Biochemist: A tyrosine on a strand, next to a helical stretch rich in acidic residues, marks this site on an SMI1/KNR4 family protein from Nocardia.

The target reads: MVSFEHVEAMKVLCRELLASGIATVDEIEGCSASEIGEVVSAAAQFPLPDEYLAFLRVLGKKAGALFRGTDLFFPTLLEAKEAALDIAEGPDESLKLEDRFFFGHHQGYKVYFFELGSPAVFAYQEGHPEVELLADSFLKFLQHALEVRKSLI

The starting minibinder, 68 residues long, reads: VRDNFRFDSPEEFLAFARSGEYRRFARALIAEARWDLSEEEREVLVERILRRNQRLVGRQVREARAAQ

In silico complex, binder last:
Amino acid sequence: MVSFEHVEAMKVLCRELLASGIATVDEIEGCSASEIGEVVSAAAQFPLPDEYLAFLRVLGKKAGALFRGTDLFFPTLLEAKEAALDIAEGPDESLKLEDRFFFGHHQGYKVYFFELGSPAVFAYQEGHPEVELLADSFLKFLQHALEVRKSLI
Amino acid sequence: VRDNFRFDSPEEFLAFARSGEYRRFARALIAEARWDLSEEEREVLVERILRRNQRLVGRQVREARAAQ
């Protein structure tokens, strides 16, 4: 159940990606219904935010250079749980796995996740003692990433 | 420190990792985060990062080639 407003917000992001040169038309692709179903299945009973589902629909397969080096697109986003499990087994790591859905990872040492009951985006970096709040929502997380990428051009 | 790990492909990442630059980055990352550990203890974490990254990226490269 993906709202019109959330899909439209993702389309605005697509237009910005094109205008800034971060992506070409061929470099933007959303997930199929079947692919979204695989993500929902991997989340088990974790309720995925509506903004995240809209992202999957519109941009979930690729988005040009947005998040270059970070695996949060289908299917590599599914590796994030594996990375989180491995990190949590490490010496002196404080990463807890319960009530979280890991939706991405940066090169295996930093994982991104949602917590149950919150629309916010969090990250945990191996070796660091605490979880970091990155954004109050997935849309804001994407908007921050877009601004970072634009500053690098 | 710049984010030198934004790559266009898994192949580009693997070439970077073979250069030794990724190991140097991982050492810097852990030294900053875990100044409280000995050098030997930090190297354990560094090796875990390197193996995990190589496993994940290596799988991505193999899957991309199989899909061609």
């Amino acid at each position: 159940m993906v709202s019109f407003e959330h899909v439209e917000a993702m389309k605005v992001l697509c237009r910005e990606l094109l205008a800034s040169g971060i992506a070409t038309v061929d470099e933007i692709e959303g997930c199929s219904a079947s692919e979204i179903g695989e993500v929902v299945s991997a989340a088990a009973q974790f309720p995925l935010p509506d903004e995240y589902l809209a992202f999957l629909r519109v941009l979930g397969k690729k988005a040009g250079a947005l998040f270059r080096g970070t695996d949060l697109f289908f299917p590599t986003l599914l590796e994030a749980k594996e990375a989180a499990l491995d990190i949590a087994e490490g010496p002196d790591e404080s990463l807890k796995l319960e009530d979280r859905f890991f939706f991405g990872h940066h090169q295996g040492y930093k994982v991104y996740f949602f917590e149950l009951g919150s629309p916010a985006v969090f990250a945990y970096q191996e070796g660091h003692p605490e979880v970091e709040l990155l954004a109050d929502s997935f849309l804001k997380f994407l908007q921050h990433a877009l601004e970072v990428r634009k500053s690098l051009i | 420190v710049r984010d030198n790990f934004r790559f266009d492909s898994p192949e580009e990442f693997l070439a970077f990792a073979r250069s030794g630059e990724y190991r140097r980055f991982a050492r810097a990352l852990i030294a900053e985060a875990r100044w409280d550990l000995s050098e030997e203890e930090r190297e354990v974490l560094v090796e875990r990062i390197l193996r995990r990254n190589q496993r994940l990226v290596g799988r991505q490269v193999r899957e991309a080639r199989a899909a061609q």

Structural biologist: Every structure and binding effect here is computed, not measured.

Biochemist: The first step is R52K, in the binder's third helix. How does it fare?

Structural biologist: It comes out far behind the start in the prediction. R52 forms salt bridges with target D86 and E126, hydrogen-bonds to the G108 backbone and lies against A83 and I87. With lysine, the binder cannot be placed reliably. A single amine probably cannot serve as many partners as arginine's broad guanidinium group.

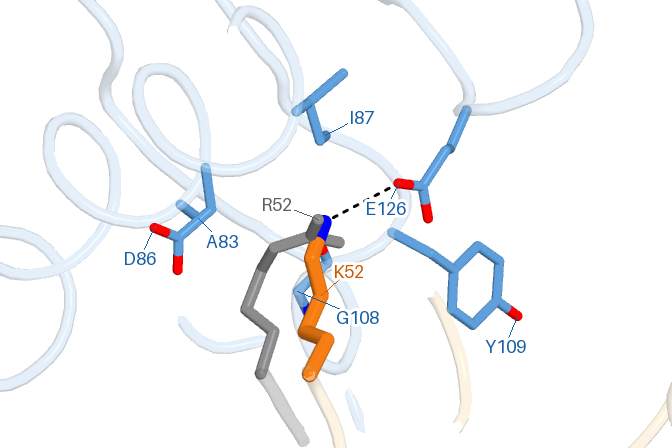
R52K near target D86, G108 and E126, with the old side chain gray, the new one orange and target residues blue. In every panel, a dashed line is a polar contact in that particular model; the text follows the consensus of the predictions, so the two can differ.

Biochemist: What about R34W, in a binder loop?

Structural biologist: Far less likely to bind than the start, by the model. R34 pairs with target D92 and touches G127, whereas the tryptophan variant has no convincing pose. Lost charge or added bulk could be responsible.

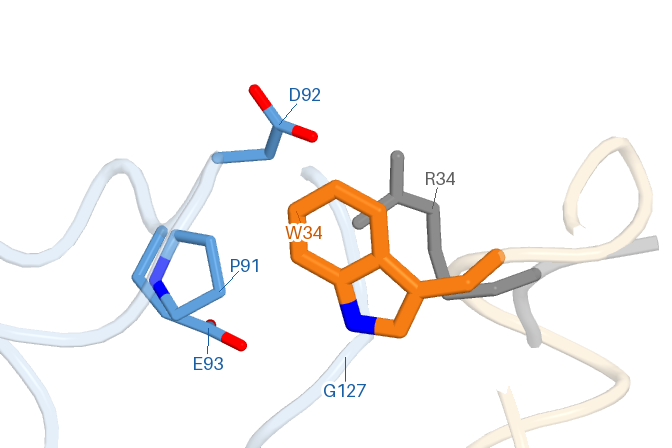
R34W laid onto the earlier pose, near target D92 and G127.

Biochemist: And F25I, in the second helix?

Structural biologist: The prediction is about level, so the start remains the current lead. Isoleucine gives up the ring's contact with target Y109, and binder F5 loses a backbone hydrogen bond to target Q107. Neither contact seems essential.

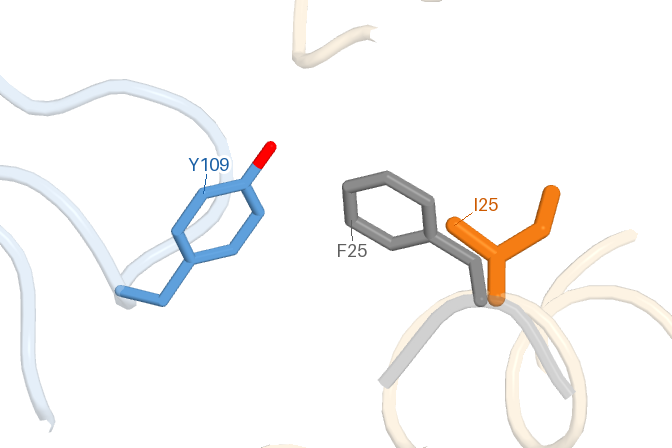
F25I beside target Y109.

Biochemist: What does I49E do in the third helix?

Structural biologist: It falls behind in the prediction. I49 rests on target Y109 and E126; with glutamate, the binder's placement is uncertain. An acid likely suits the aromatic ring poorly and repels E126.

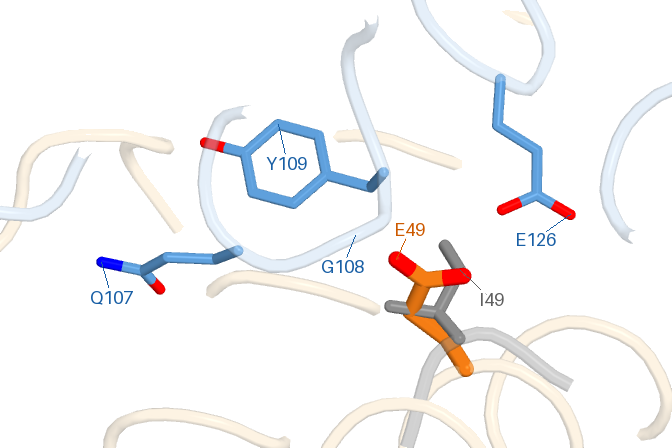
I49E laid onto the earlier pose, near target Y109 and E126.

Biochemist: How about R6D, in the binder's opening loop?

Structural biologist: That comes out far ahead in the prediction and becomes the current lead. R6 lies against target R68, putting two positive charges together. Aspartate keeps the contact and adds a salt bridge, while hydrogen bonds around target Q107 rearrange. Relief of repulsion is a plausible cause.

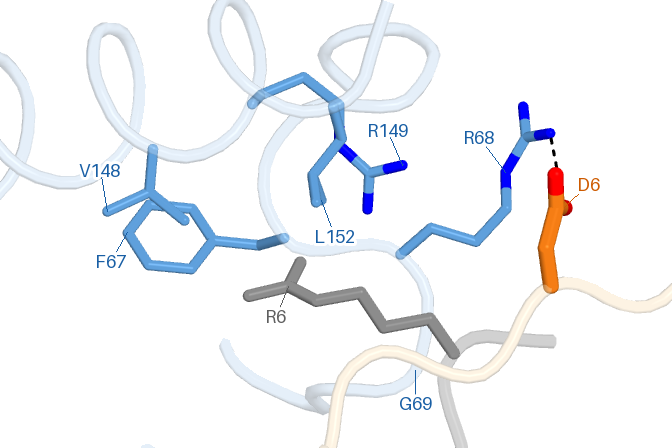
R6D with target R68, G69 and R149.

Biochemist: And R2E, in the same loop?

Structural biologist: By the model, it is less likely to bind than the current lead. Neither residue holds a steady target contact, so nothing local explains this. Elsewhere, among other shifts, binder D6 loses its packing against target R68, and binder Q60 its hydrogen bond to target E79.

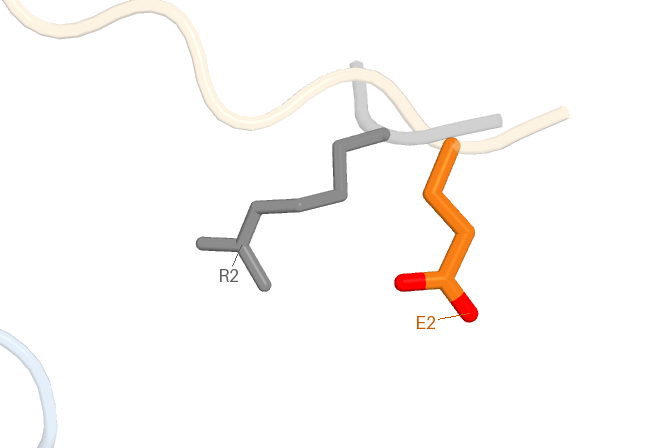
R2E, with the old binder laid onto the new pose and no target residue close enough to draw.

Biochemist: Where does L56H, in the third helix, land?

Structural biologist: Far behind in the prediction. Leucine sits against target E79, while histidine leaves the complex poorly defined. The spot may need a nonpolar side chain despite its acidic surroundings.

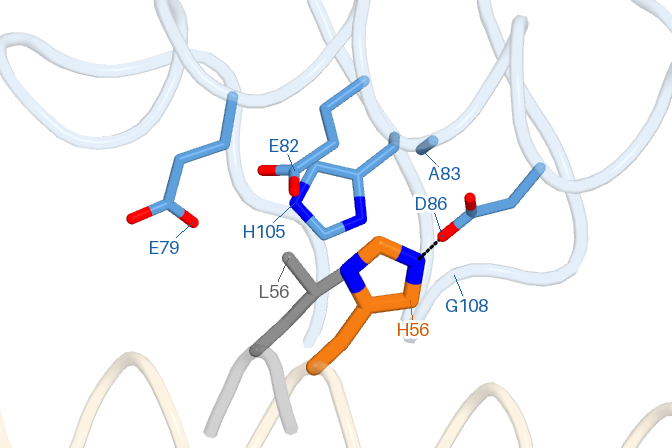
L56H among target E79, E82 and H105.

Biochemist: What about its neighbour, with R55K?

Structural biologist: The model makes binding less likely. R55 bridges target E82 and D86, but lysine reaches only E82, and binder A33 loses contact with target G127 and H128. The charge is unchanged, so arginine's reach and shape probably matter.

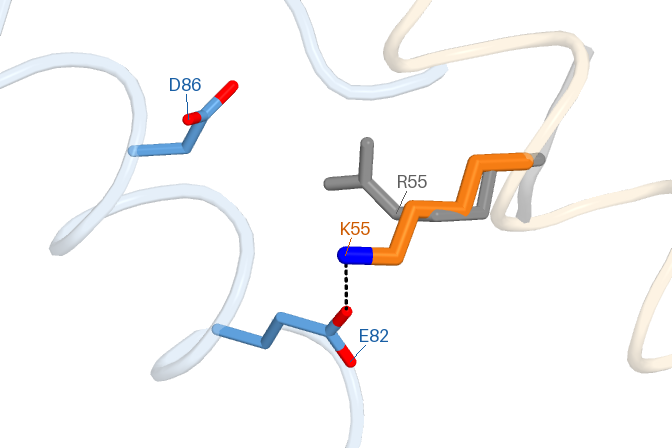
R55K beside target E82 and D86.

Biochemist: Back in the opening loop, how does D6Y compare?

Structural biologist: It is roughly even in the prediction, and D6 stays. Tyrosine still leans on target R68, without the salt bridge. That suggests the gain from R6D owes more to removing arginine than to making an ion pair.

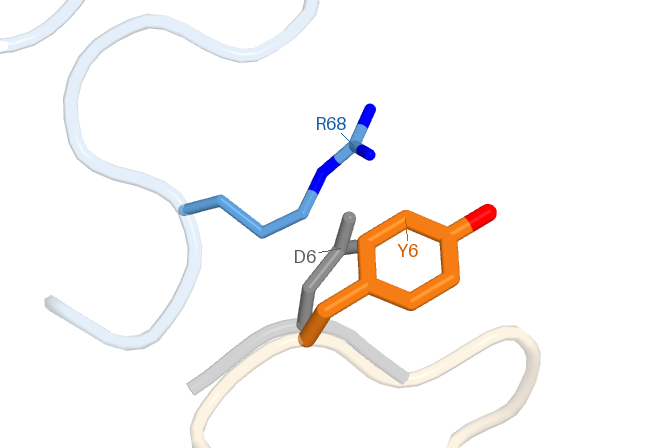
D6Y beside target R68.

Biochemist: The next step is Q60R, in the third helix. What happens?

Structural biologist: It drops far behind in the prediction. Q60 hydrogen-bonds to target D71 and E79 and touches T76. Arginine keeps the T76 contact and forms salt bridges with both acids, which looks favorable, so the contacts don't explain the result.

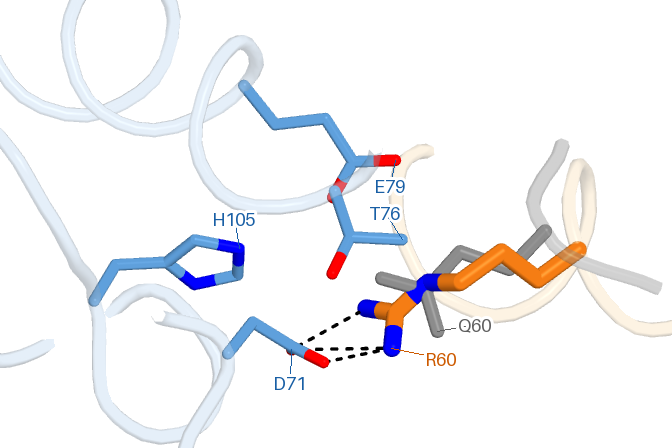
Q60R with target D71, T76 and E79.

Biochemist: And R55H, on that same helix?

Structural biologist: Far less likely to bind, by the model. Arginine's bridges to target E82 and D86 give way to an uncertain pose. Histidine is shorter and mostly neutral, so this and the milder lysine result suggest that both length and charge count.

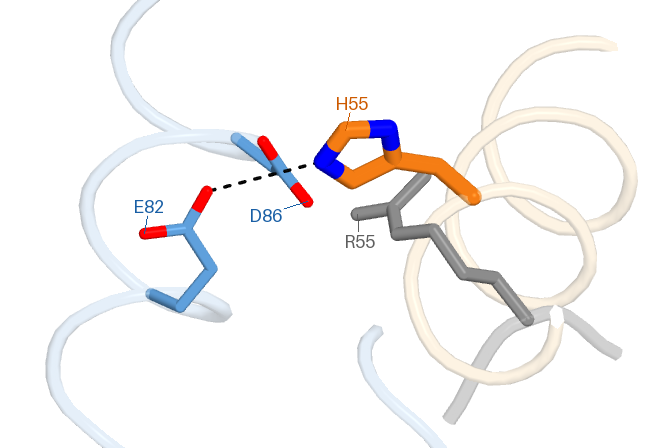
R55H beside target E82 and D86.

Biochemist: What does L29D do in the second helix?

Structural biologist: The prediction puts it far behind. Leucine lies on target Y109, and no dependable complex emerges with aspartate. Burying a charge against that ring is probably costly.

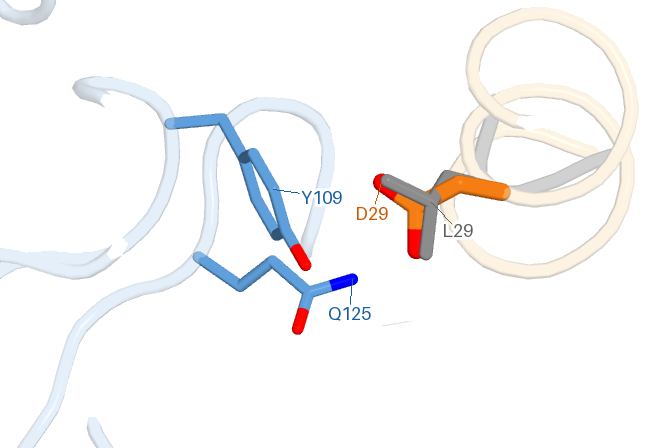
L29D laid onto the earlier pose, near target Y109 and Q125.

Biochemist: And L29F at the same position?

Structural biologist: Behind in the prediction too, though by less. Phenylalanine keeps the contact with target Y109, but binder A33 comes off target G127. The position seems to favor a nonpolar side chain of leucine's size.

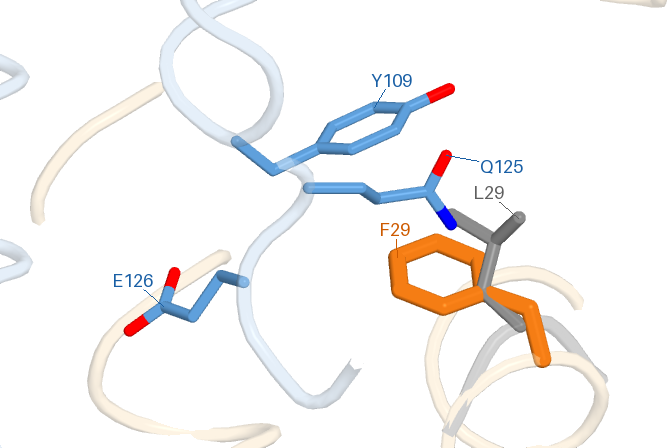
L29F with target Y109, Q125 and E126.

Biochemist: Returning to the third helix, how does Q60K fare?

Structural biologist: By the model, binding is far less likely. Lysine only grazes glutamine's target partners D71, T76 and E79, and binder D6 loses its salt bridge to target R68. With both positive replacements trailing, a neutral amide appears to fit better here.

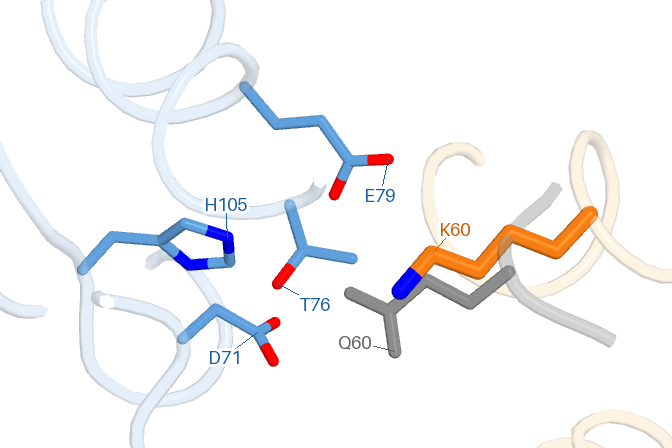
Q60K near target D71, T76 and E79.

Biochemist: What about A33N, at the end of the second helix?

Structural biologist: That change comes out behind in the prediction. Alanine nestles against target G127 and H128, while asparagine merely brushes them and Q125. A small side chain may let the helix approach this loop more closely.

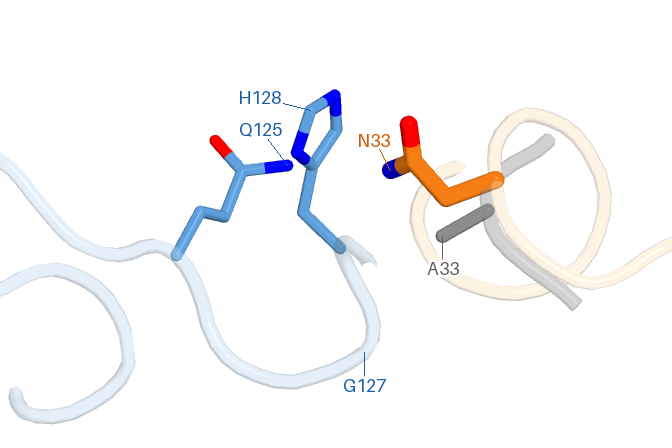
A33N with target Q125, G127 and H128.

Biochemist: And R48E, in the third helix?

Structural biologist: It is far less likely to bind, by the model. R48 holds target D86 through a salt bridge and a hydrogen bond to its backbone. With glutamate the binder has no trustworthy placement, presumably because acid now faces acid.

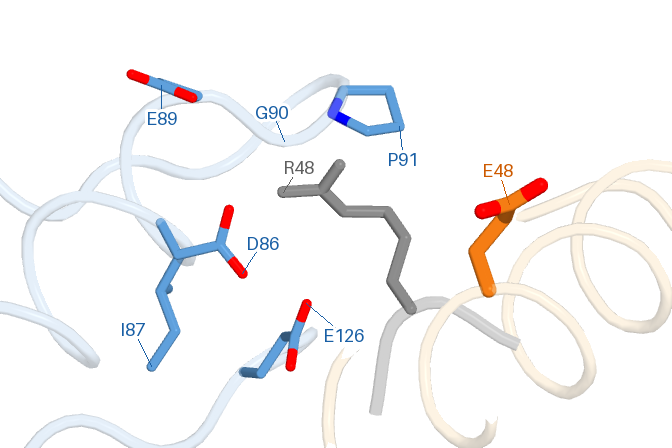
R48E laid onto the earlier pose, near target D86, E89 and P91.

Biochemist: How does F13R, in the first helix, compare?

Structural biologist: It comes out far ahead in the prediction and becomes the current lead. Phenylalanine rests on target Q107, whereas arginine forms a salt bridge with target D71. Among other shifts, binder F7 gains contact with target G69, and binder L29 with target Q125. Pairing with the acid plausibly drives the gain, though Q60R shows that a bridge to D71 is no guarantee.

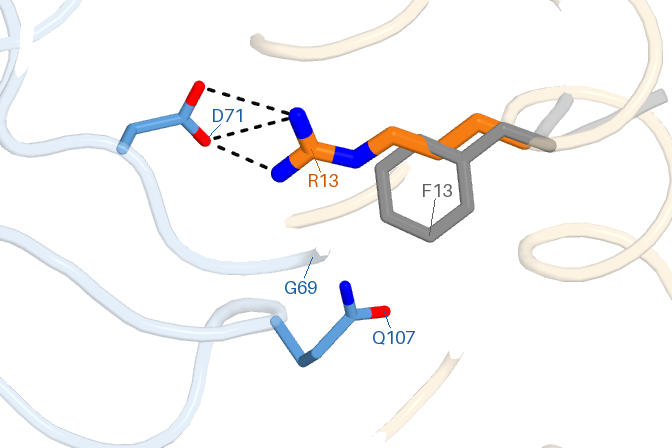
F13R with target G69, D71 and Q107.

Biochemist: Which design is best overall?

Structural biologist: The one carrying R6D and F13R, which is far ahead of the start in the prediction and has a confidently modelled interface. In it, D6 still touches target R68 but makes its salt bridge with target R149.

Its sequence is: VRDNFDFDSPEERLAFARSGEYRRFARALIAEARWDLSEEEREVLVERILRRNQRLVGRQVREARAAQ

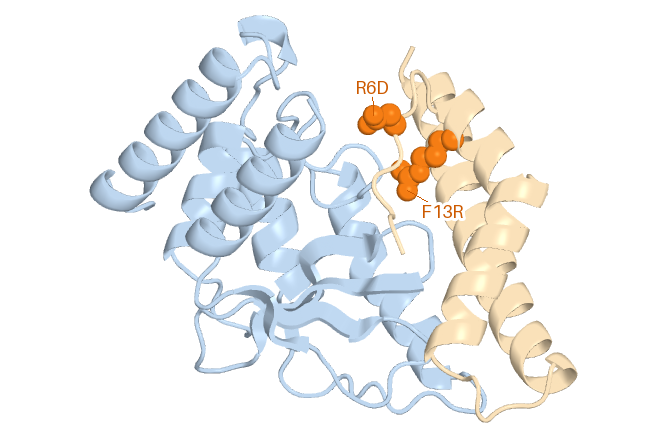
The whole final complex, target pale blue and binder pale orange, with the side chains from R6D and F13R as orange spheres.

Biochemist: So what does this target want from a binder?

Structural biologist: The predictions favor arginines facing its acids: binder R48 and R52 at target D86, R52 also at E126, R55 at E82, and R13 at D71. Lysine is no substitute at 52 or 55. They also favor aliphatic side chains, with binder L29 and I49 on target Y109 and L56 against E79, along with a small residue at binder position 33 and glutamine at 60. At position 6, facing target R68, aspartate or tyrosine serves better than arginine.

They disfavor acids at binder positions 2, 29, 48 and 49, histidine at 55 or 56, and added bulk at 29, 33 or 34. They also disfavor positive charge at 60, so even on this acidic surface a basic side chain has to suit its particular position.